# Variants of a Nanobody Against an Integron Gene Cassette Protein

The nanobody covers a largely helical surface of an integron gene cassette protein from Alteromonadaceae, where acidic side chains lie among polar and hydrophobic ones. The structures and outcomes described here come from a structural model and, though plausible, have not been checked by experiment.

Target sequence: MTERKLINELTNVCEAFKTQGNGFIWLTHQGHWRSPDVVAVFTTERQRNNALSDGWDEAFITQVTIALESIKSTPNSIRFDSEEACDKQSQGDWEKHLSKPLYH

Starting nanobody: EVQLVESGGGVVQPGRSLRLSCAASGFTLNDRTDHWVRQAPGKGLEWIGNIGGSGKTNYNPSLKSLVTISRDDSTNTLYLQMNSLRAEDTAIYYCARRRRPGDITPLGYWGKGTLVTVSS

The predicted pose of the binder on its target:
Amino acid sequence: MTERKLINELTNVCEAFKTQGNGFIWLTHQGHWRSPDVVAVFTTERQRNNALSDGWDEAFITQVTIALESIKSTPNSIRFDSEEACDKQSQGDWEKHLSKPLYH
Amino acid sequence: EVQLVESGGGVVQPGRSLRLSCAASGFTLNDRTDHWVRQAPGKGLEWIGNIGGSGKTNYNPSLKSLVTISRDDSTNTLYLQMNSLRAEDTAIYYCARRRRPGDITPLGYWGKGTLVTVSS
Repeated sequence: MTERKLINELTNVCEAFKTQGNGFIWLTHQGHWRSPDVVAVFTTERQRNNALSDGWDEAFITQVTIALESIKSTPNSIRFDSEEACDKQSQGDWEKHLSKPLYH
Repeated sequence: EVQLVESGGGVVQPGRSLRLSCAASGFTLNDRTDHWVRQAPGKGLEWIGNIGGSGKTNYNPSLKSLVTISRDDSTNTLYLQMNSLRAEDTAIYYCARRRRPGDITPLGYWGKGTLVTVSS
């Protein structure tokens, strides 16, 4: 039941932020709906780095946190990644890429 | 001590514009990201937007054409310009900063808020 609500809330955030033209293209989540791990994906590493230096990451974090609060959920983590990194590190396989340990 | 003090709220007619201020003390605004949020009566928090150390702004997409955030580094003050106000913009407006950059915990430093009431 609430997994559907999680997907709805994250979809709304995703569609809203995709329109900003900064390279953000999709998001996904892993784990339990009450404490998901959320990953925001950019086309390139340069676009990801720009977003992190521009405060876009804090905008995204804030919107996800507020959206999940409405369904009594709290993100366990929010991460930022790219298709470029996945291509280079995991041959474009997102299941493999997302199974790797986080940055040290 | 870190303090944020909002001002500029009041009663305004629909369709009018209003500029809110947030004076900061105990830290420099241009070193990290600062946010504007609001809470309408009986509602949850709504994030309005932020401004980073470089001056780059990000906005809640649902509000992007209605608001502008700016900063005056010489007075260590944030501003929120709101245009074409409507009744649903009635809320307490806060400025806020996270304790650690990029932390997913709640914003840790808050002002006391300033009330904006949009009413004829």

Residues are numbered sequentially along each chain, not by an antibody scheme. At the start, the binder's Thr33, His35, Arg98 and Gly102 converge on target Glu58, while CDR2 reaches target Asp54 and Gly55. Each mutant is made from, and compared with, the incumbent, the best design so far.

## 1. Isoleucine 104 to leucine

In the binder's CDR3, Ile104 rests against target Ile61, Pro75 and Ile78. Mutation to leucine is predicted to be neutral, and the starting design remains the incumbent. Leu104 exchanges target Ile61 for Ser77, and binder Arg98 loses its packing against target Glu58. The two isomers appear to serve about equally well.

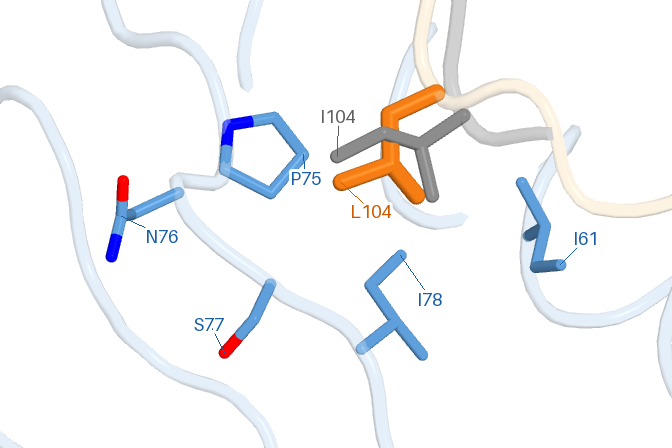
Isoleucine 104 (gray) to leucine (orange), with target Ile61, Pro75, Asn76, Ser77 and Ile78 in blue. These views use one predicted model apiece and draw its polar contacts as dashes; the text follows the consensus of the predictions, so the two can differ.

## 2. Arginine 100 to histidine

Arg100, also in CDR3, has no lasting contact with the target. The histidine mutant ranks lower and is set aside. It cannot be placed reliably on the target, and the contacts do not explain the decline.

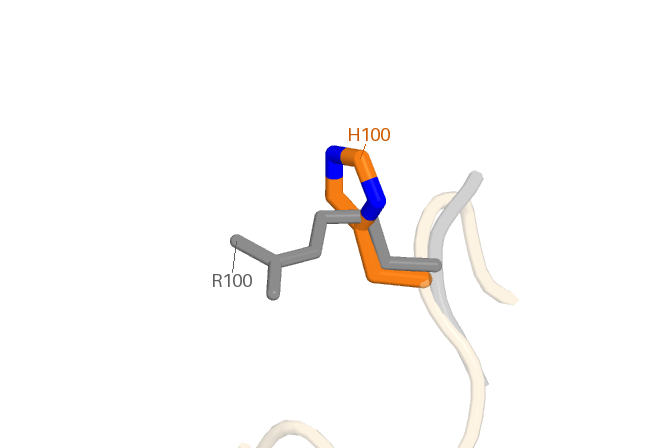
Arginine 100 to histidine, with no target residue near enough to draw.

## 3. Asparagine 30 to serine and aspartate 34 to methionine

Neither Asn30 nor Asp34, both in CDR1, steadily touches the target. The double mutant ranks higher and becomes the incumbent. The new residues make no steady contact either, although binder Arg98 now lies against target Ile61. Position 34 usually faces a nanobody's core, where methionine could support the loop better than a charged aspartate, but the two mutations' effects cannot be separated.

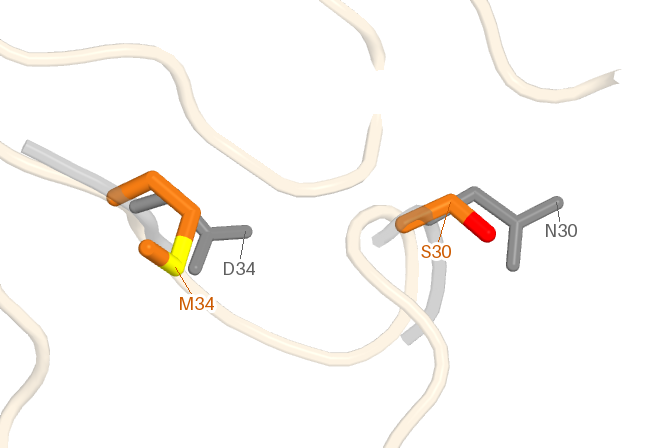
Asparagine 30 to serine and aspartate 34 to methionine, with no target residue in range.

## 4. Isoleucine 104 to methionine

In the new incumbent, Ile104 meets target Ile61, Ser77 and Ile78. Methionine is expected to reduce affinity and is not kept. It retains those neighbours and adds target Pro75 and Asn76, so the wider contact perhaps fails to repay the cost of ordering a flexible side chain.

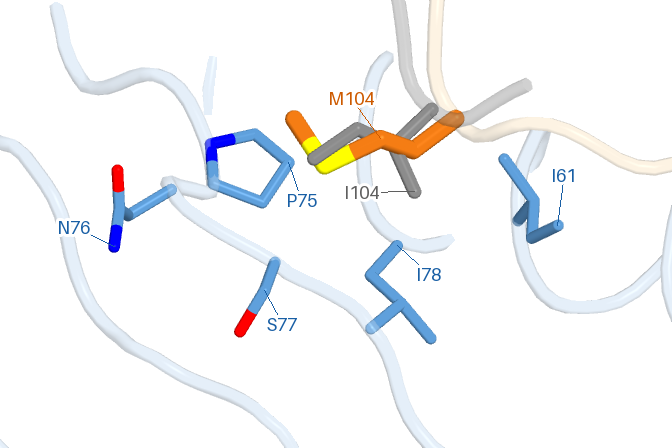
Isoleucine 104 to methionine, beside target Ile61 and Pro75 through Ile78.

## 5. Tryptophan 47 to phenylalanine and isoleucine 104 to methionine

Framework Trp47 covers target Ala59, Thr62 and Gln63, while Ile104 adjoins target Ile61, Ser77 and Ile78. This mutant ranks worse, leaving the incumbent in place. No dependable arrangement of the complex emerges. The smaller ring may cover the helix less well, but Met104 is unfavorable alone, so the part played by Phe47 is uncertain.

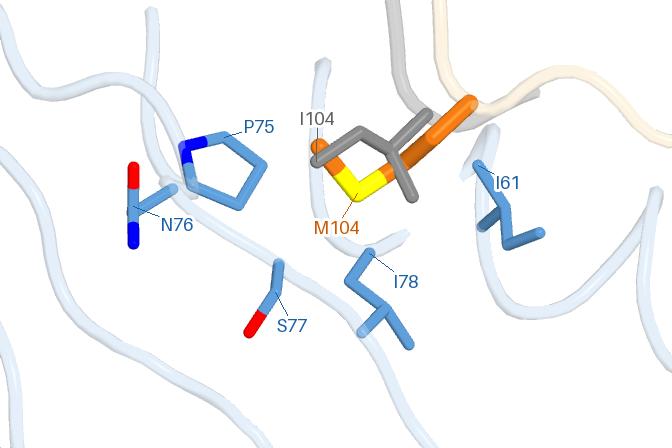
The isoleucine 104 to methionine mutation of this pair, with target Ile61 and Pro75 through Ile78.

## 6. Arginine 98 to isoleucine and leucine 107 to arginine

Arg98 of CDR3 lies along target Glu58 and Ile61, forming a salt bridge with the former and a hydrogen bond to target Thr62, which binder Leu107 grazes. The pair of mutations is predicted to be strongly deleterious and is dropped. The model cannot settle on a binding mode. Isoleucine cannot pair with a carboxylate, and an arginine elsewhere in the loop apparently does not compensate, though either mutation could be responsible.

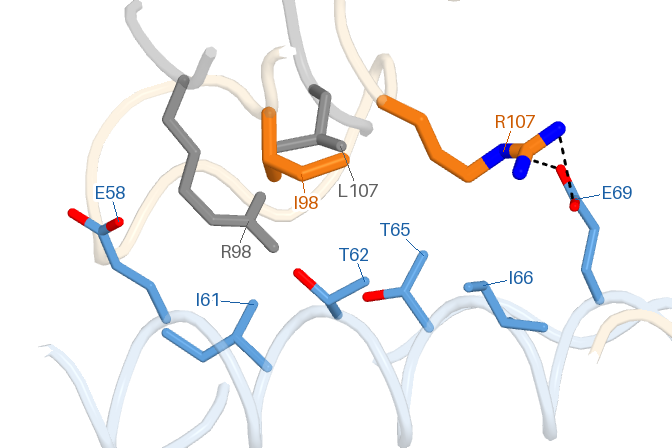
Arginine 98 to isoleucine and leucine 107 to arginine, with target Glu58, Ile61, Thr62, Thr65, Ile66 and Glu69.

## 7. Tryptophan 47 to serine

Here the binder's Trp47, which spans target Ala59, Thr62 and Gln63, is changed alone. Serine ranks far lower, and the incumbent stands. The mutant's position on the target is uncertain, probably because a small polar side chain cannot replace the broad indole face against the helix.

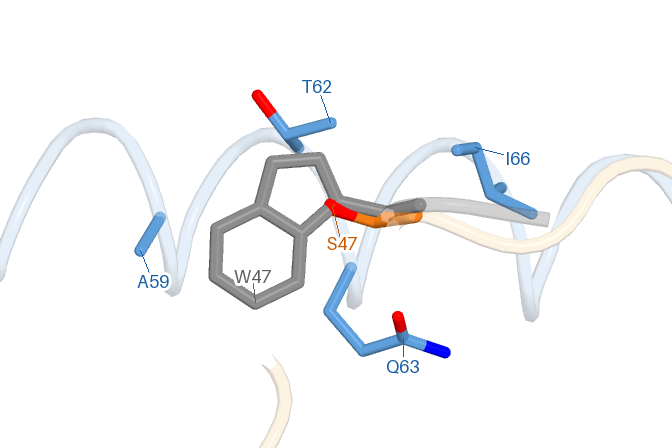
Tryptophan 47 to serine, facing target Ala59, Thr62, Gln63 and Ile66.

## 8. Asparagine 50 to isoleucine and proline 101 to glycine

Asn50 of CDR2 hydrogen-bonds to the backbone of target Gly55, and Pro101 of CDR3 brushes target Glu58. Together the mutations are expected to reduce affinity sharply, and neither is retained. No reliable complex is obtained. Isoleucine cannot make the side-chain hydrogen bond and glycine may loosen CDR3, so either could contribute.

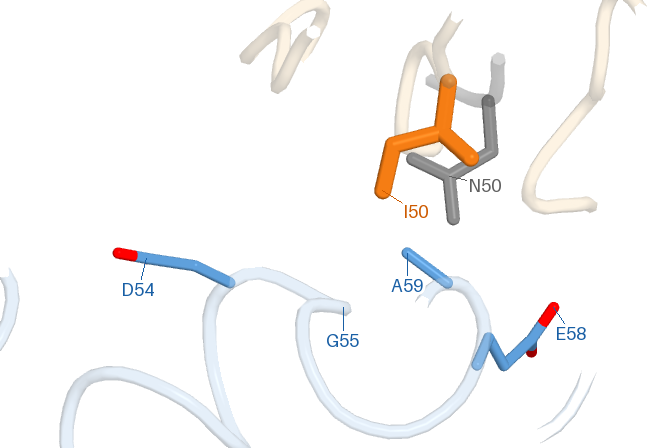
Asparagine 50 to isoleucine, with target Asp54, Gly55, Glu58 and Ala59.

## 9. Glycine 102 to aspartate

The backbone of Gly102, in CDR3, hydrogen-bonds to target Glu58. The aspartate mutant ranks far higher and takes over as the incumbent. Asp102 itself has no steady target contact, but binder Pro106 now sits against target Glu58 and Ile61. Binder Arg98 gives up target Ile61 and its hydrogen bond to Thr62, and binder Pro61 leaves target Ala16. Because aspartate permits fewer backbone conformations than glycine, the benefit plausibly comes from a reshaped loop that presents Pro106 to the helix.

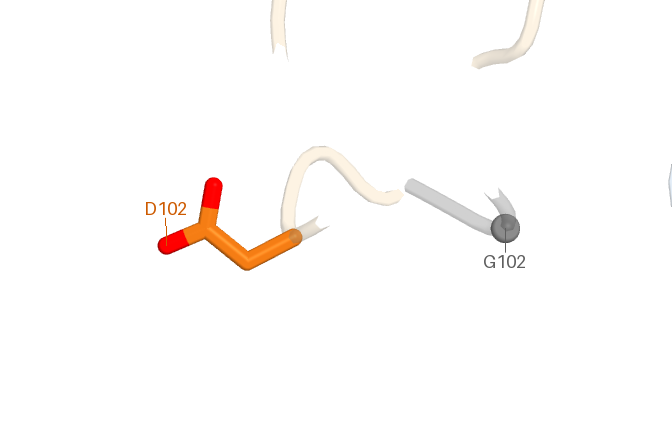
Glycine 102 to aspartate, with the old binder laid onto the new pose and no target residue close enough to show.

## 10. Arginine 98 to tryptophan and proline 106 to aspartate

The incumbent's Arg98 leans on target Glu58 and forms a salt bridge with it, while Pro106 contacts target Glu58 and Ile61. The double mutant ranks much worse and is discarded. Trp98 still touches the glutamate but offers no complementary charge, and Asp106 has no stable contact. Losing the salt bridge, the proline packing or both probably accounts for the result.

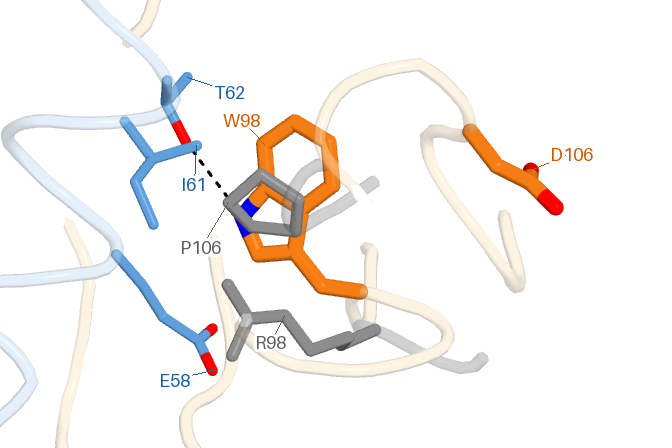
Arginine 98 to tryptophan and proline 106 to aspartate, with target Glu58, Ile61 and Thr62.

## 11. Proline 106 to lysine and leucine 107 to histidine

These CDR3 neighbours lie on the helix, Pro106 at target Glu58 and Ile61, and Leu107 at target Thr62. Replacing both is predicted to be highly deleterious, so the incumbent is unchanged. Neither new residue holds a contact, although binder Thr105 reaches target Thr65 and binder Pro61 regains target Ala16. This stretch of helix seems to prefer nonpolar partners, even beside a glutamate.

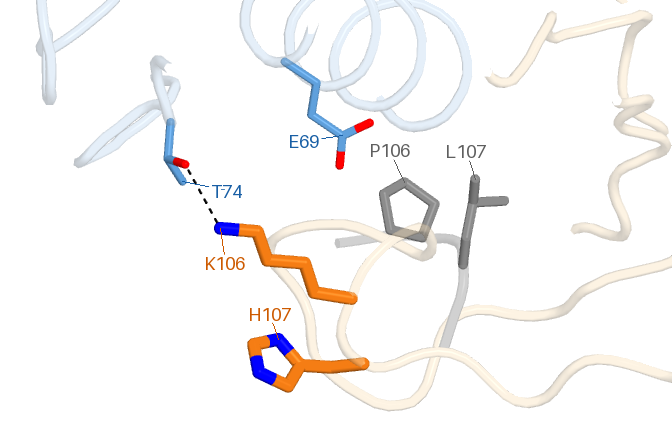
Proline 106 to lysine and leucine 107 to histidine, with target Glu69 and Thr74 and the old binder laid onto the new pose.

## 12. Glycine 52 to tyrosine and proline 106 to glutamine

Gly52 of CDR2 just reaches target Asp54, and binder Pro106 rests on target Glu58 and Ile61. The mutant ranks far lower and is not carried forward. Its placement is unresolved, so crowding by tyrosine and loss of the proline ring both remain possible causes.

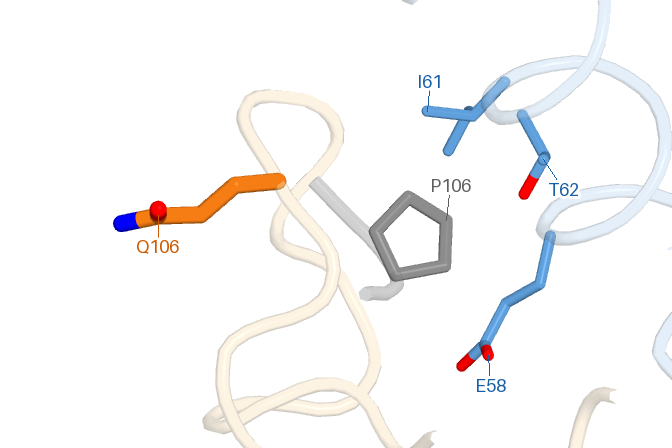
Proline 106 to glutamine, laid onto the earlier design's pose, with target Glu58, Ile61 and Thr62.

## 13. Glycine 52 to histidine and proline 106 to alanine

The same binder positions change again, Gly52 at the edge of target Asp54 and Pro106 against target Glu58 and Ile61. This combination is expected to reduce affinity greatly and is rejected. His52 lies against target Ser53, Asp54 and Gly55 and hydrogen-bonds to the serine's backbone. Binder Asn58 and Pro61 also gain contacts, but Ala106 makes no steady one. The gains may be too little to offset the missing proline, although histidine could carry its own cost.

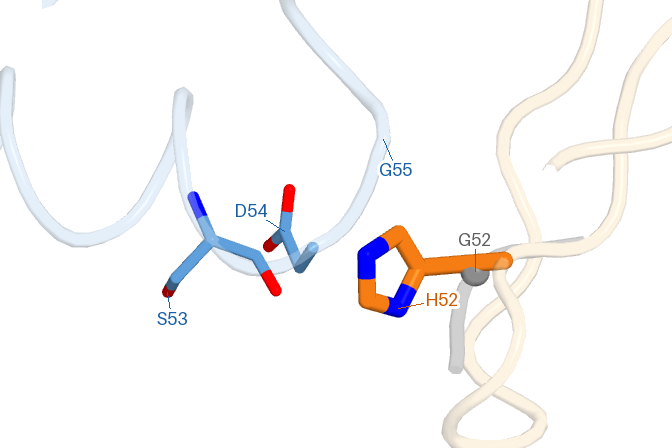
Glycine 52 to histidine, beside target Ser53, Asp54 and Gly55.

## 14. Serine 54 to lysine

The binder's Ser54, in CDR2, makes no persistent contact. Lysine is predicted to be neutral, and serine is retained. Lys54 likewise finds no steady partner, suggesting that positive charge alone adds little near this acidic surface.

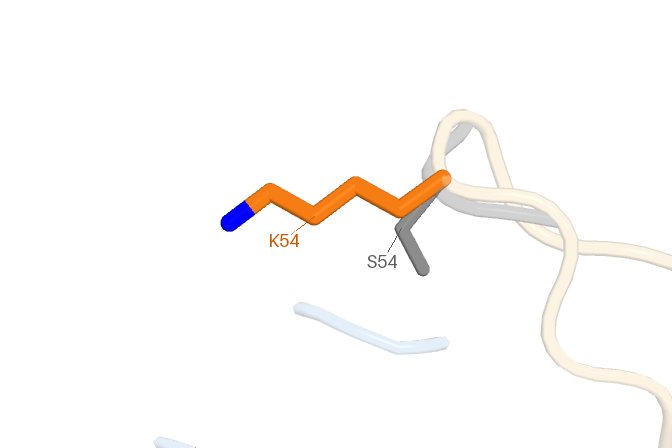
Serine 54 to lysine, with no target residue within drawing distance.

## 15. Asparagine 58 to tyrosine and isoleucine 104 to proline

Asn58 of CDR2 hydrogen-bonds to the backbone of target Asp54, while binder Ile104 now only skims target Ile61, Pro75, Asn76 and Ser77. The pair is expected to enhance affinity, and this mutant becomes the incumbent. Tyr58 nestles against target Gln20, Asp54, Gly55 and Trp56 and hydrogen-bonds to the aspartate. Pro104 has only glancing contact with target Ile61, and binder Thr33 gains target Gly55. Tyrosine's combination of ring and hydroxyl is a plausible source of the gain, but proline may also help by stiffening CDR3, and neither is tested alone.

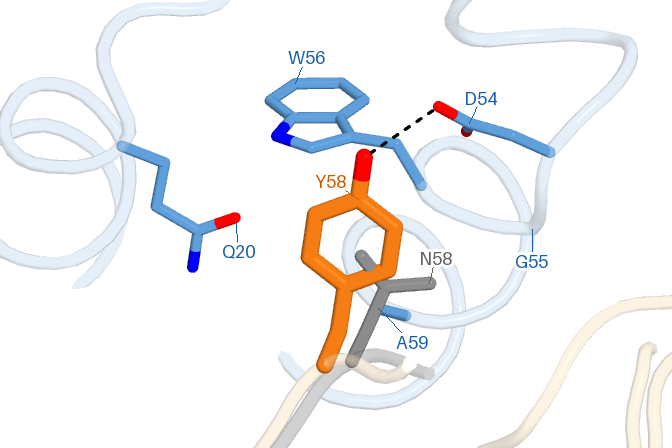
Asparagine 58 to tyrosine, among target Gln20, Asp54, Gly55, Trp56 and Ala59.

## 16. Threonine 33 to valine and serine 54 to lysine

Thr33 of CDR1 touches target Gly55 and Glu58, whereas binder Ser54 has no regular partner. The mutant ranks about level with the incumbent, which stays. Val33 keeps the same contacts and Lys54 adds none, so shape seems to matter more than the hydroxyl at position 33.

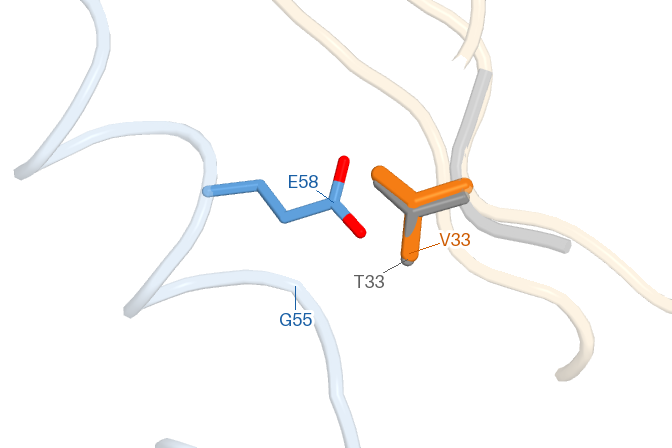
Threonine 33 to valine, with target Gly55 and Glu58.

## 17. Proline 106 to threonine

Binder Pro106, seated on target Glu58 and Ile61, is now mutated alone. Threonine is predicted to be severely deleterious and is not adopted. Thr106 makes no lasting contact, and binder Thr33 loses target Gly55. Binder Asn50 and Tyr58 gain target Ala59 and binder Arg98 regains target Ile61, without making up the difference. The proline ring probably supplies both packing and loop geometry, consistent with every other mutant at this position.

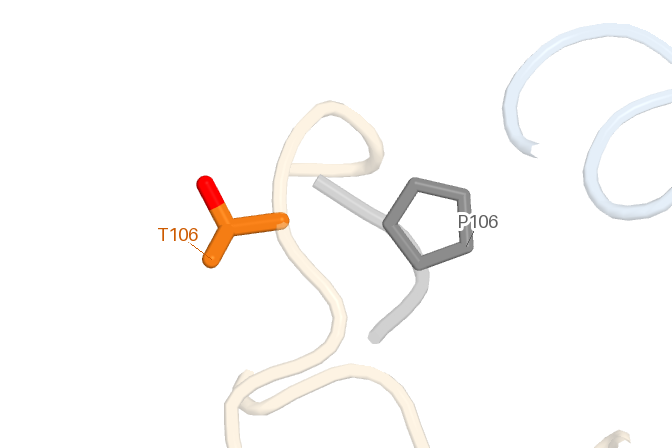
Proline 106 to threonine, with the old binder laid onto the new pose and no target residue near enough to appear.

## The best design and what the target wants

The best design is mutant 15, which ranks far higher than the start and carries Ser30, Met34, Tyr58, Asp102 and Pro104. Its interface is modelled with confidence and also includes framework Leu45 against target Ile66.

Final nanobody: EVQLVESGGGVVQPGRSLRLSCAASGFTLSDRTMHWVRQAPGKGLEWIGNIGGSGKTYYNPSLKSLVTISRDDSTNTLYLQMNSLRAEDTAIYYCARRRRPDDPTPLGYWGKGTLVTVSS

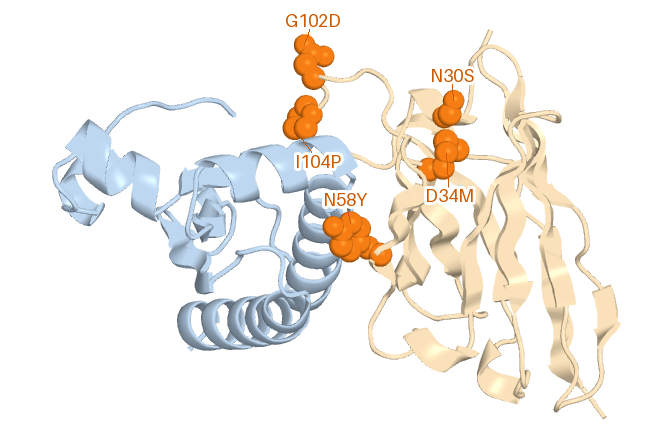
The final complex, with the target in pale blue, the binder in pale orange and side chains that differ from the start as orange spheres.

The predictions favor a binder that surrounds target Glu58 with a positive charge at position 98, a hydrogen-bonding histidine at 35 and a small branched residue, threonine or valine, at 33. Along the same helix they favor a broad aromatic side chain at binder position 47 and proline at 106. Near target Asp54 and Gly55, the preferred design offers a hydrogen-bonding asparagine at 50 and a tyrosine at 58, the latter introduced together with Pro104. Binder residues without steady contacts also count, notably Asp102 and the pairing of Ser30 with Met34, probably through loop shape.

The predictions disfavor shrinking Trp47 to serine, replacing Pro106, and placing histidine at 100 or methionine at 104. Removing Arg98 or Asn50, or enlarging Gly52, also looks risky, though that evidence comes only from double mutants. Additional contacts do not by themselves raise predicted affinity, and preserving the fit against the helix appears to matter more.